Q: The target is a CdiI immunity protein domain-containing protein from Curtobacterium.

Target sequence: MNDSERRAVVAEIPHLRNLLGAVFNYDWDLDFEDAEAAYASVLDDLDPEARAVYLREAQVLERELTTEAEVQAFLNFVGSGLAPSVHLGVPLAEWPSSLTRRIGEST

Starting nanobody, numbered sequentially along its chain: EVQLVESGGGLVQPGRSLTLSCAASGFTFSLVLMGWYRQAPGKQRELVAAILRKFTRYADSVKGRFTISRDNAKNSIYLQMNSLRPEDTALYYCAAIIFDEEPTTYWGQGTQVTVSS

The predicted pose of the binder on its target:
């Protein structure tokens, strides 16, 4: 995946881009106890319409980011401070599906 | 079309309080990263506070004094400014950050806050 392709992915995930790049800025751990707290600040208590928006976007990431290298390159591209293996205990290649699962849970 | 309309600015004495409002239209408000920025004469525009759902972030210079909030039913964000100082004097802008292929920041026209004796 090149940068033009990554920009196309970002255009499909405008709301998750804010989570990954703005909420998980490089200093995010000064504002949150852990990555789950940062997730909760955006993803908890979603009504069904908002949940469907985030879920659709997470499914784009699942489709487009299938290897560790693609996941890492994408997180770097959006300037995310999230490191899924360190902050969530989730292997990089499994992170897109783990995000989809987290959004799909009732809380 | 995106529109952001600030209000609530004015002249206040040091130590007093002021509430800014920003009414938004032209986008799905509840899921958009919103914020307040300010610009003093001769300085660059700087972030004051940002909000996305329950996430909030503040500039160090305003922590404990300013509070950002949002009301999705009114498509509005607010900035409660307490313990105002002369250094808070600036033109305050409402902002919405909307990603398409590139991040795009939409700005209101600004509302002036002047803190002086």
């Amino acid at each position: 995946m090149n940068d033009s392709e990554r920009r196309a992915v970002v255009a499909e995930i405008p709301h998750l881009r804010n989570l990954l790049g703005a909420v998980f800025n490089y200093d995010w751990d000064l504002d949150f106890e852990d990555a789950e707290a940062a997730y909760a600040s955006v993803l908890d208590d979603l009504d069904p319409e908002a949940r469907a928006v985030y879920l659709r976007e997470a499914q784009v990431l699942e489709r487009e980011l299938t290897t560790e290298a693609e996941v890492q390159a994408f997180l770097n591209f959006v300037g995310s401070g999230l490191a899924p293996s360190v902050h969530l205990g989730v292997p990089l290649a499994e992170w897109p599906s783990s995000l989809t699962r987290r959004i799909g849970e009732s809380t | 079309e995106v529109q952001l309309v600030e209000s609530g600015g004015g002249l206040v004495q040091p130590g007093r309080s002021l509430t800014l409002s920003c009414a938004a239209s032209g986008f799905t408000f509840s899921l958009v990263l919103m914020g307040w920025y300010r610009q003093a004469p001769g300085k660059q525009r700087e972030l004051v506070a940002a909000i996305l759902r329950k996430f909030t972030r503040y500039a160090d210079s305003v922590k404990g004094r300013f509070t950002i909030s949002r009301d999705n039913a009114k498509n509005s964000i607010y900035l409660q400014m307490n313990s105002l100082r002369p250094e808070d004097t600036a033109l305050y802008y409402c902002a919405a950050i909307i990603f398409d292929e590139e991040p795009t920041t939409y700005w209101g026209q600004g509302t002036q806050v002047t803190v002086s004796s």

A: All structures and outcomes here are computed predictions, not laboratory measurements.

Q: Which direction does binding move with R53H/F55W/D100G in the binder?

A: Upward, by prediction, and this mutant becomes the running best. In CDR2, H53 keeps arginine's contacts with target V42 and L46, though of its hydrogen bonds to the target backbone only that to D44 remains. W55 still covers target V23 and F32, and its larger ring also reaches A22. In CDR3, position 100 only grazes the target before and after, while binder F99 leaves target P14. Fuller nonpolar coverage may help, but the changes share the credit.

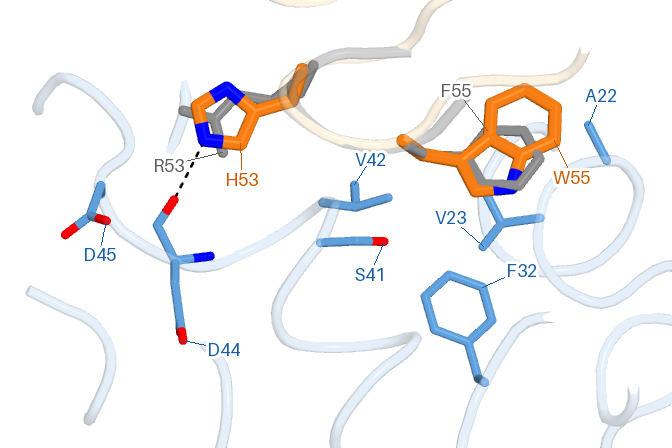
R53H/F55W beside target A22, V23, F32, V42 and D44, with old side chains gray, new ones orange and target residues blue. Only one of the repeated predictions is pictured each time, with dashes for its possible hydrogen bonds; the text counts only contacts that most of the models share.

Q: Is S30G an upgrade?

A: No, more of a sidegrade in the prediction, so it is not kept. This CDR1 serine only brushes target D47 and A50, and glycine makes no lasting contact, so there seems little to lose.

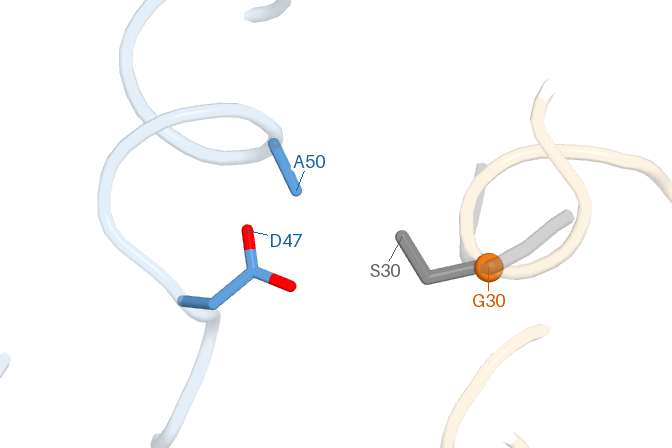
S30G near target D47 and A50.

Q: If F99Y/G100W were made, would binding suffer?

A: No, predicted binding would improve, and both changes carry forward. Position 99 shifts from target R17 and N18 to P14. Where glycine just skimmed target V10, W100 lies against A22 and forms a backbone hydrogen bond with N18. Binder I98 gains such a bond too, and binder E101 forms a salt bridge with target R17, although binder L52 leaves N18. The pair appears to seat CDR3 more snugly along this helix.

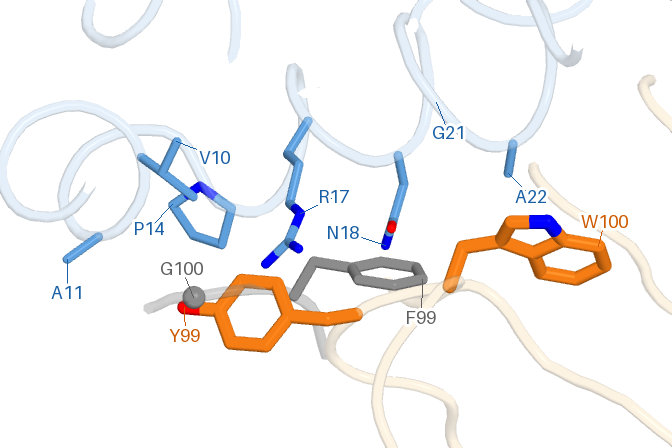
F99Y/G100W with target V10, P14, R17, N18 and A22.

Q: Which way does binding go with S30K/L52K/E102D?

A: Sharply downward, as modelled. In the running best, S30 hydrogen-bonds to target D47, L52 in CDR2 rests on target V42, and E102 in CDR3 hardly reaches target R17. The mutant cannot be placed reliably, so its contacts are unknown. A charge against nonpolar V42 is a plausible cause, but this mutant alone cannot establish that.

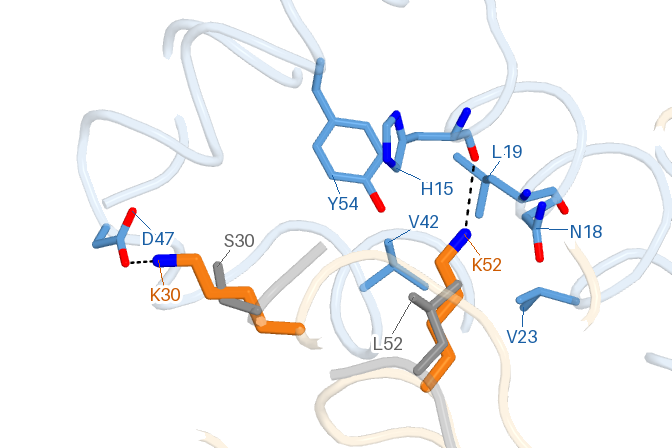
S30K/L52K among target N18, V23, V42 and D47.

Q: Does L33R/K54R/E102P count as an upgrade?

A: No, a predicted downgrade. R33 in CDR1 keeps leucine's contact with target N18 and adds A22. R54 preserves lysine's backbone bond to target S41 and salt bridge to D45, while P102 loses a faint touch on target R17. Binder W100 moves from target A22 to P14, and both it and I98 lose their backbone bonds to N18. R33 may be displacing CDR3, and new contacts from binder E101 to target R7 and A11 apparently cannot compensate.

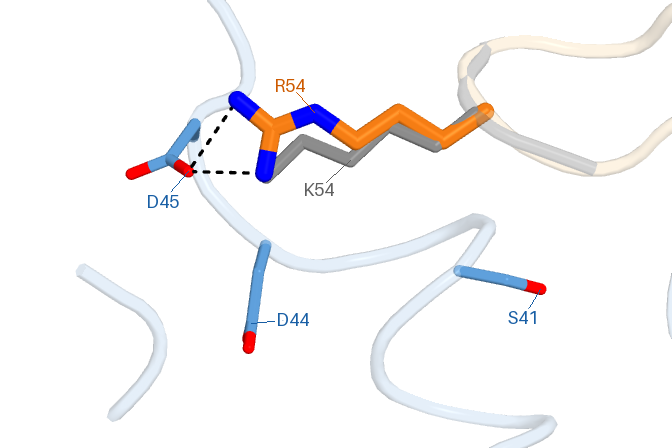
K54R beside target S41, D44 and D45.

Q: Would binding suffer with L31Q?

A: Yes, it is expected to suffer. L31 in CDR1 nestles among target H15, A50, V53 and Y54, whereas glutamine holds only A50. A polar amide probably suits this largely hydrophobic patch poorly, and the mutant falls behind despite a salt bridge gained between binder R57 and target D31.

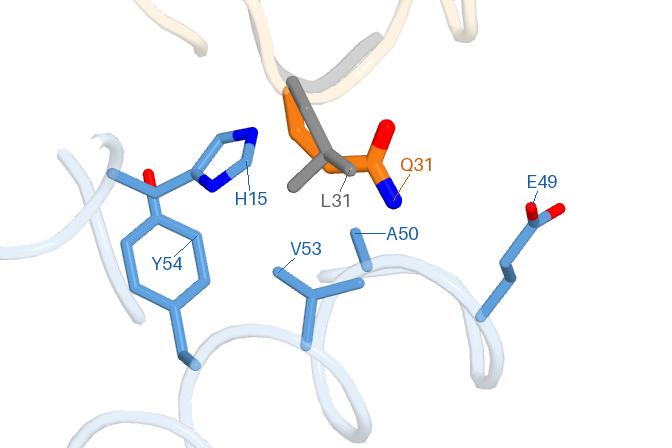
L31Q with target H15, A50, V53 and Y54.

Q: Where does E101W move binding?

A: Nowhere; the prediction stays flat, and E101 stays. The salt bridge to target R17 gives way to tryptophan lying against target G21, seemingly an even trade.

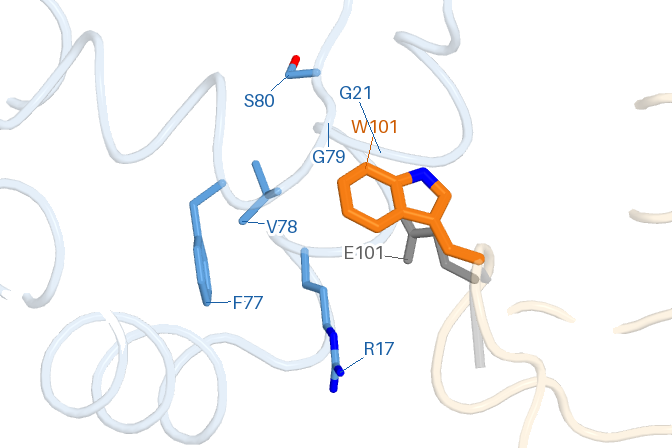
E101W near target R17, G21, V78 and G79.

Q: Is L52K by itself an upgrade?

A: No, a large computed downgrade. Leucine sits against target V42, while the lysine mutant has no dependable binding arrangement. Burying a charge there is probably costly, and this change could suffice to explain the S30K/L52K/E102D result.

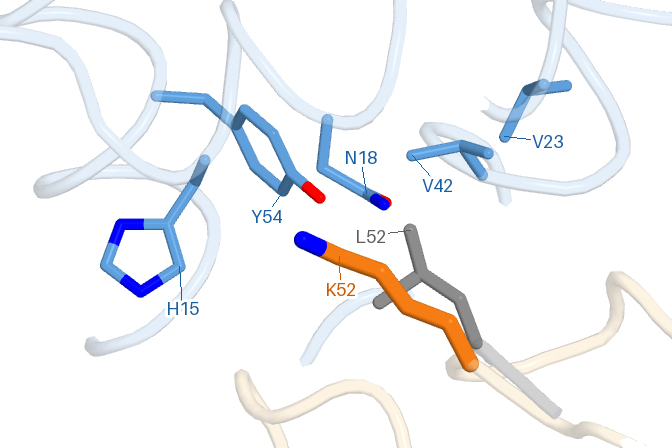
L52K with target N18, V23 and V42.

Q: If L31V/L33Y were made, would binding suffer?

A: Yes, modelled binding would suffer. The shorter V31 keeps target H15, A50 and Y54 but misses V53. Y33 adds target A22 to N18, while binder W100 loses A22 and, along with I98, its backbone bond to N18. Binder T28 gains target E49 and binder L52 regains N18, without rescuing the result. The resemblance to the L33R mutant suggests that bulk at 33 competes with W100, though neither mutant isolates this.

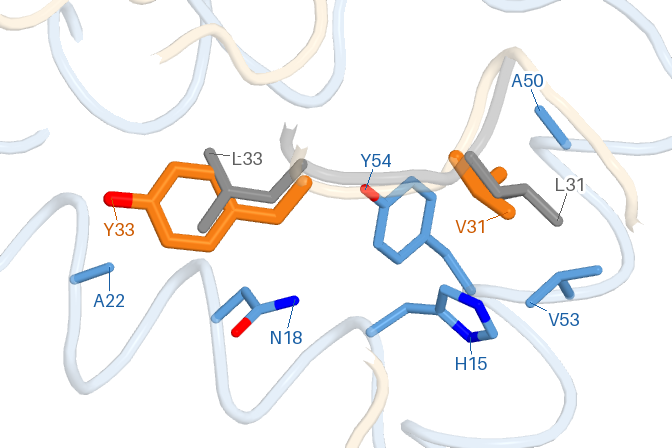
L31V/L33Y among target H15, N18, A22, A50, V53 and Y54.

Q: Which direction does binding take with W55H?

A: Steeply downward, in the prediction. Histidine still meets target V23 and F32 but loses A22 and a backbone hydrogen bond to S41. In CDR3, Y99 gains contact with target N18, but I98 and W100 lose their backbone bonds to it, and W100 leaves A22. The large ring at 55 may therefore support the neighboring loop as well as its own.

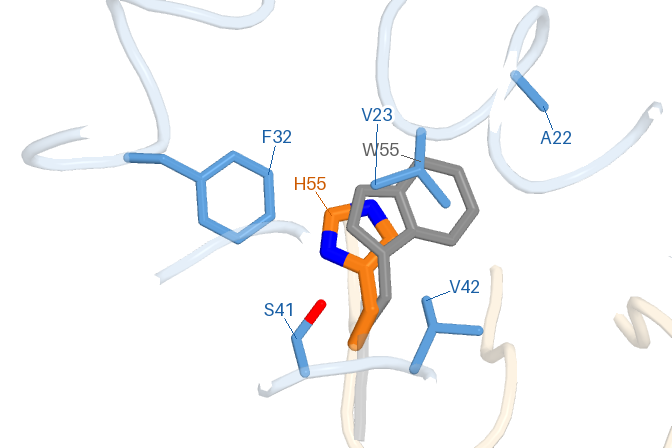
W55H beside target A22, V23, F32 and S41.

Q: Is L31K an upgrade?

A: No, it is predicted to be a major downgrade. Lysine retains target H15, A50 and V53 but loses Y54, and binder W100 loses its backbone bond to target N18. Lysine's hydrocarbon stem can partly imitate leucine, but its charged tip presumably fits this patch badly.

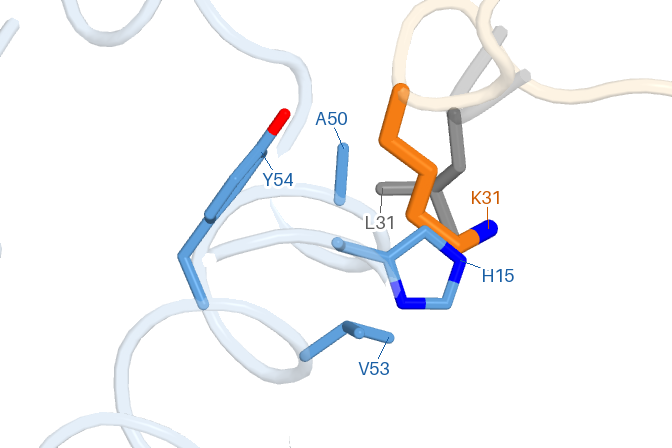
L31K with target H15, A50, V53 and Y54.

Q: Would L52K/I97A hurt binding?

A: Yes, predicted binding would suffer badly. Beforehand, L52 contacts target V42 and I97 in CDR3 lightly touches target N18; afterward, there is no trustworthy placement. L52K alone does similar damage, so the effect of I97A cannot be read.

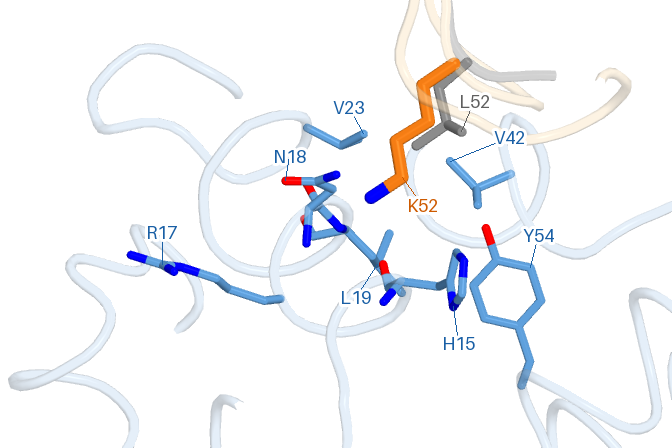
L52K near target N18, V23 and V42, with the mutant laid onto the earlier design's pose.

Q: Which way does L31K/L33E move binding?

A: Far downward, by computation, with the complex too uncertain to assign contacts. Charges replace the leucine in the patch around target Y54 and the leucine against target N18. Since L31K is already very harmful alone, the share of L33E is unclear.

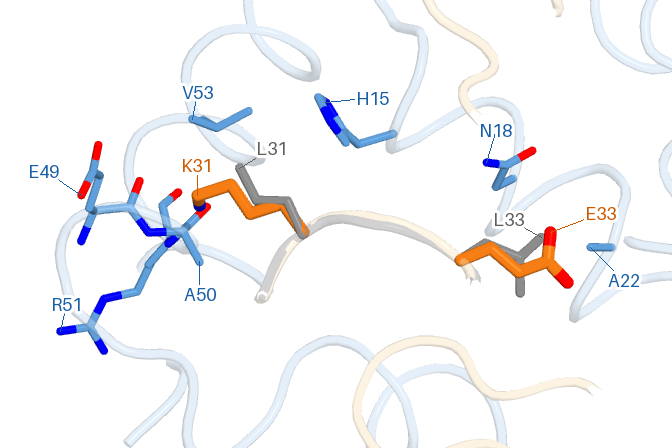
L31K/L33E near target H15, N18, A50 and V53, with the mutant overlaid on the earlier design's pose.

Q: Is E101R an upgrade?

A: Yes, a predicted upgrade, and it joins the running best. The salt bridge to target R17 goes, and arginine instead lies against the target loop at V78 and G79. Binder I98 gains a backbone bond to R17, binder Y99 moves from target P14 to V10, and binder L52 regains target N18. As tryptophan brought no gain here, flexible reach or positive charge may matter more than bulk.

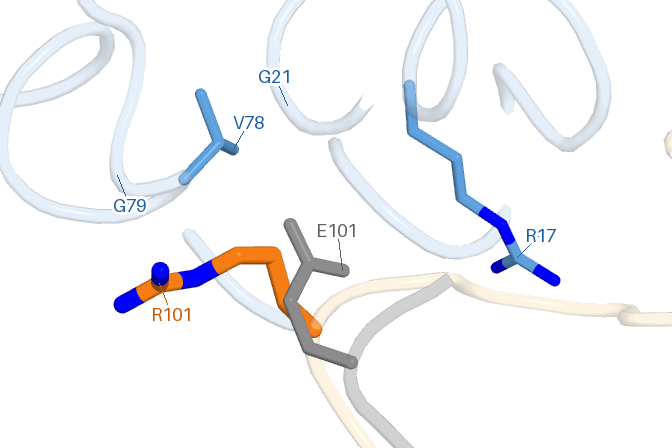
E101R with target R17, G21, V78 and G79.

Q: If W100G were made, would binding suffer?

A: Yes, severely, according to the prediction. Tryptophan covers target G21 and A22 and makes a backbone bond with N18, whereas glycine merely skims V10 and A11. Binder I98 loses its backbone bonds to target R17 and N18, and binder Y99 trades V10 for N18. Small residues on a helix leave room for a broad ring, which likely anchors CDR3.

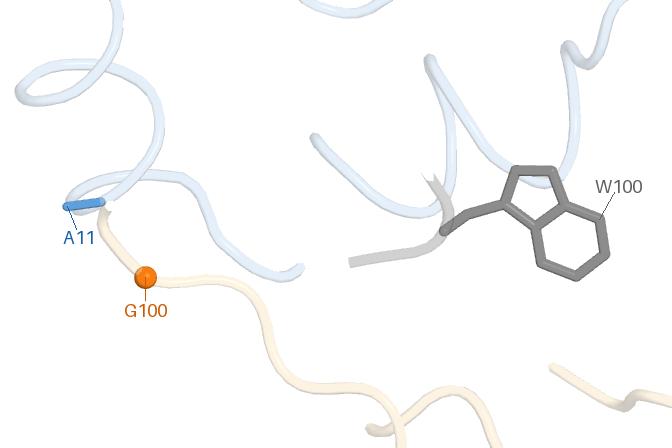
W100G near target A11, with the old binder laid onto the new pose.

Q: Where does binding go with R57P/Y99T?

A: A long way down, as modelled. P57 in CDR2 loses arginine's marginal contact with target N25. Y99 rests on target V10 and R17, while the smaller threonine scarcely reaches R17 and N18. Binder I98 also loses its bond to R17, and binder L52 its contact with N18. Either the missing ring or proline's backbone constraint could be responsible, or both.

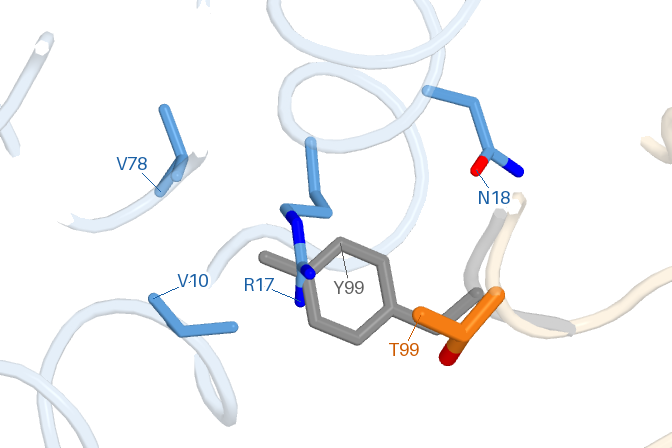
Y99T among target V10, R17, N18 and V78.

Q: Does E102Y amount to an upgrade?

A: No, a computed sidegrade, and it is not kept. Neither side chain holds a steady contact with the target, which probably explains the indifference.

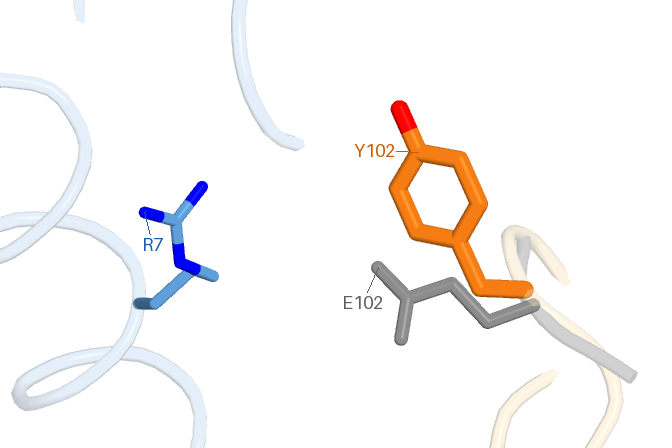
E102Y with target R7.

Q: Would binding suffer under H53G/W100G?

A: Yes, it is expected to suffer greatly. G53 gives up target V42 and L46 for a glancing touch on S41. G100 loses target N18, G21 and A22 and just brushes A11. Binder I98 loses its backbone bonds and Y99 leaves target V10, although binder T28 and S30 gain hydrogen bonds to target E49 and D47, respectively. W100G is very damaging alone, so the cost of H53G is unresolved.

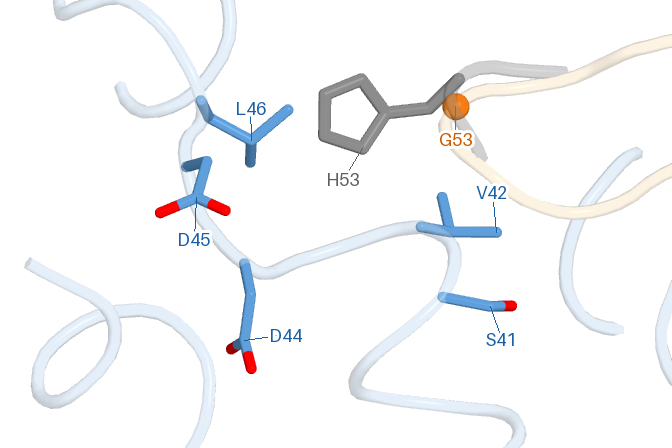
H53G beside target S41, V42 and L46.

Q: Which direction does binding move with L31K/W100G?

A: Strongly downward, by prediction, and no reliable complex emerges. The mutant removes both the leucine in the patch around target Y54 and the ring over target G21 and A22, consistent with the harm each change does separately.

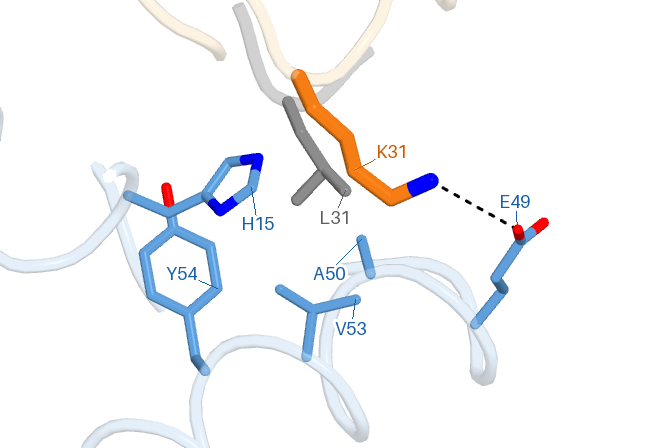
L31K near target H15, E49, A50, V53 and Y54.

Q: Which design is best overall?

A: The one carrying R53H/F55W/F99Y/D100W/E101R, which has a confidently modelled interface and is predicted to bind far better than the start.

Its sequence: EVQLVESGGGLVQPGRSLTLSCAASGFTFSLVLMGWYRQAPGKQRELVAAILHKWTRYADSVKGRFTISRDNAKNSIYLQMNSLRPEDTALYYCAAIIYWREPTTYWGQGTQVTVSS

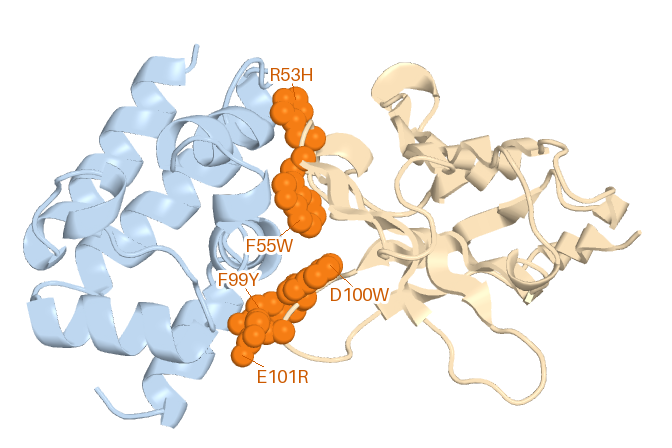
The whole final complex, with the target pale blue, the binder pale orange and side chains that differ from the start as orange spheres.

Q: What does this target want from a binder?

A: The predictions favor nonpolar side chains against its helices: binder L31 among target H15, A50, V53 and Y54; binder L52 on target N18 and V42; binder W55 across target A22, V23 and F32; and binder W100 over target G21 and A22. They also favor arginine at 101, reaching target V78 and G79, and a CDR3 positioned for backbone hydrogen bonds with target R17 and N18.

Binder L33, H53, Y99 and K54, with its salt bridge to target D45, complete the favored interface, though their separate contributions are not isolated. Binder positions 30 and 102 appear more tolerant.

The predictions argue against glutamine or lysine at binder 31, lysine at 52, histidine at 55 and glycine at 100 and, more tentatively, against bulky side chains at 33 that may crowd W100.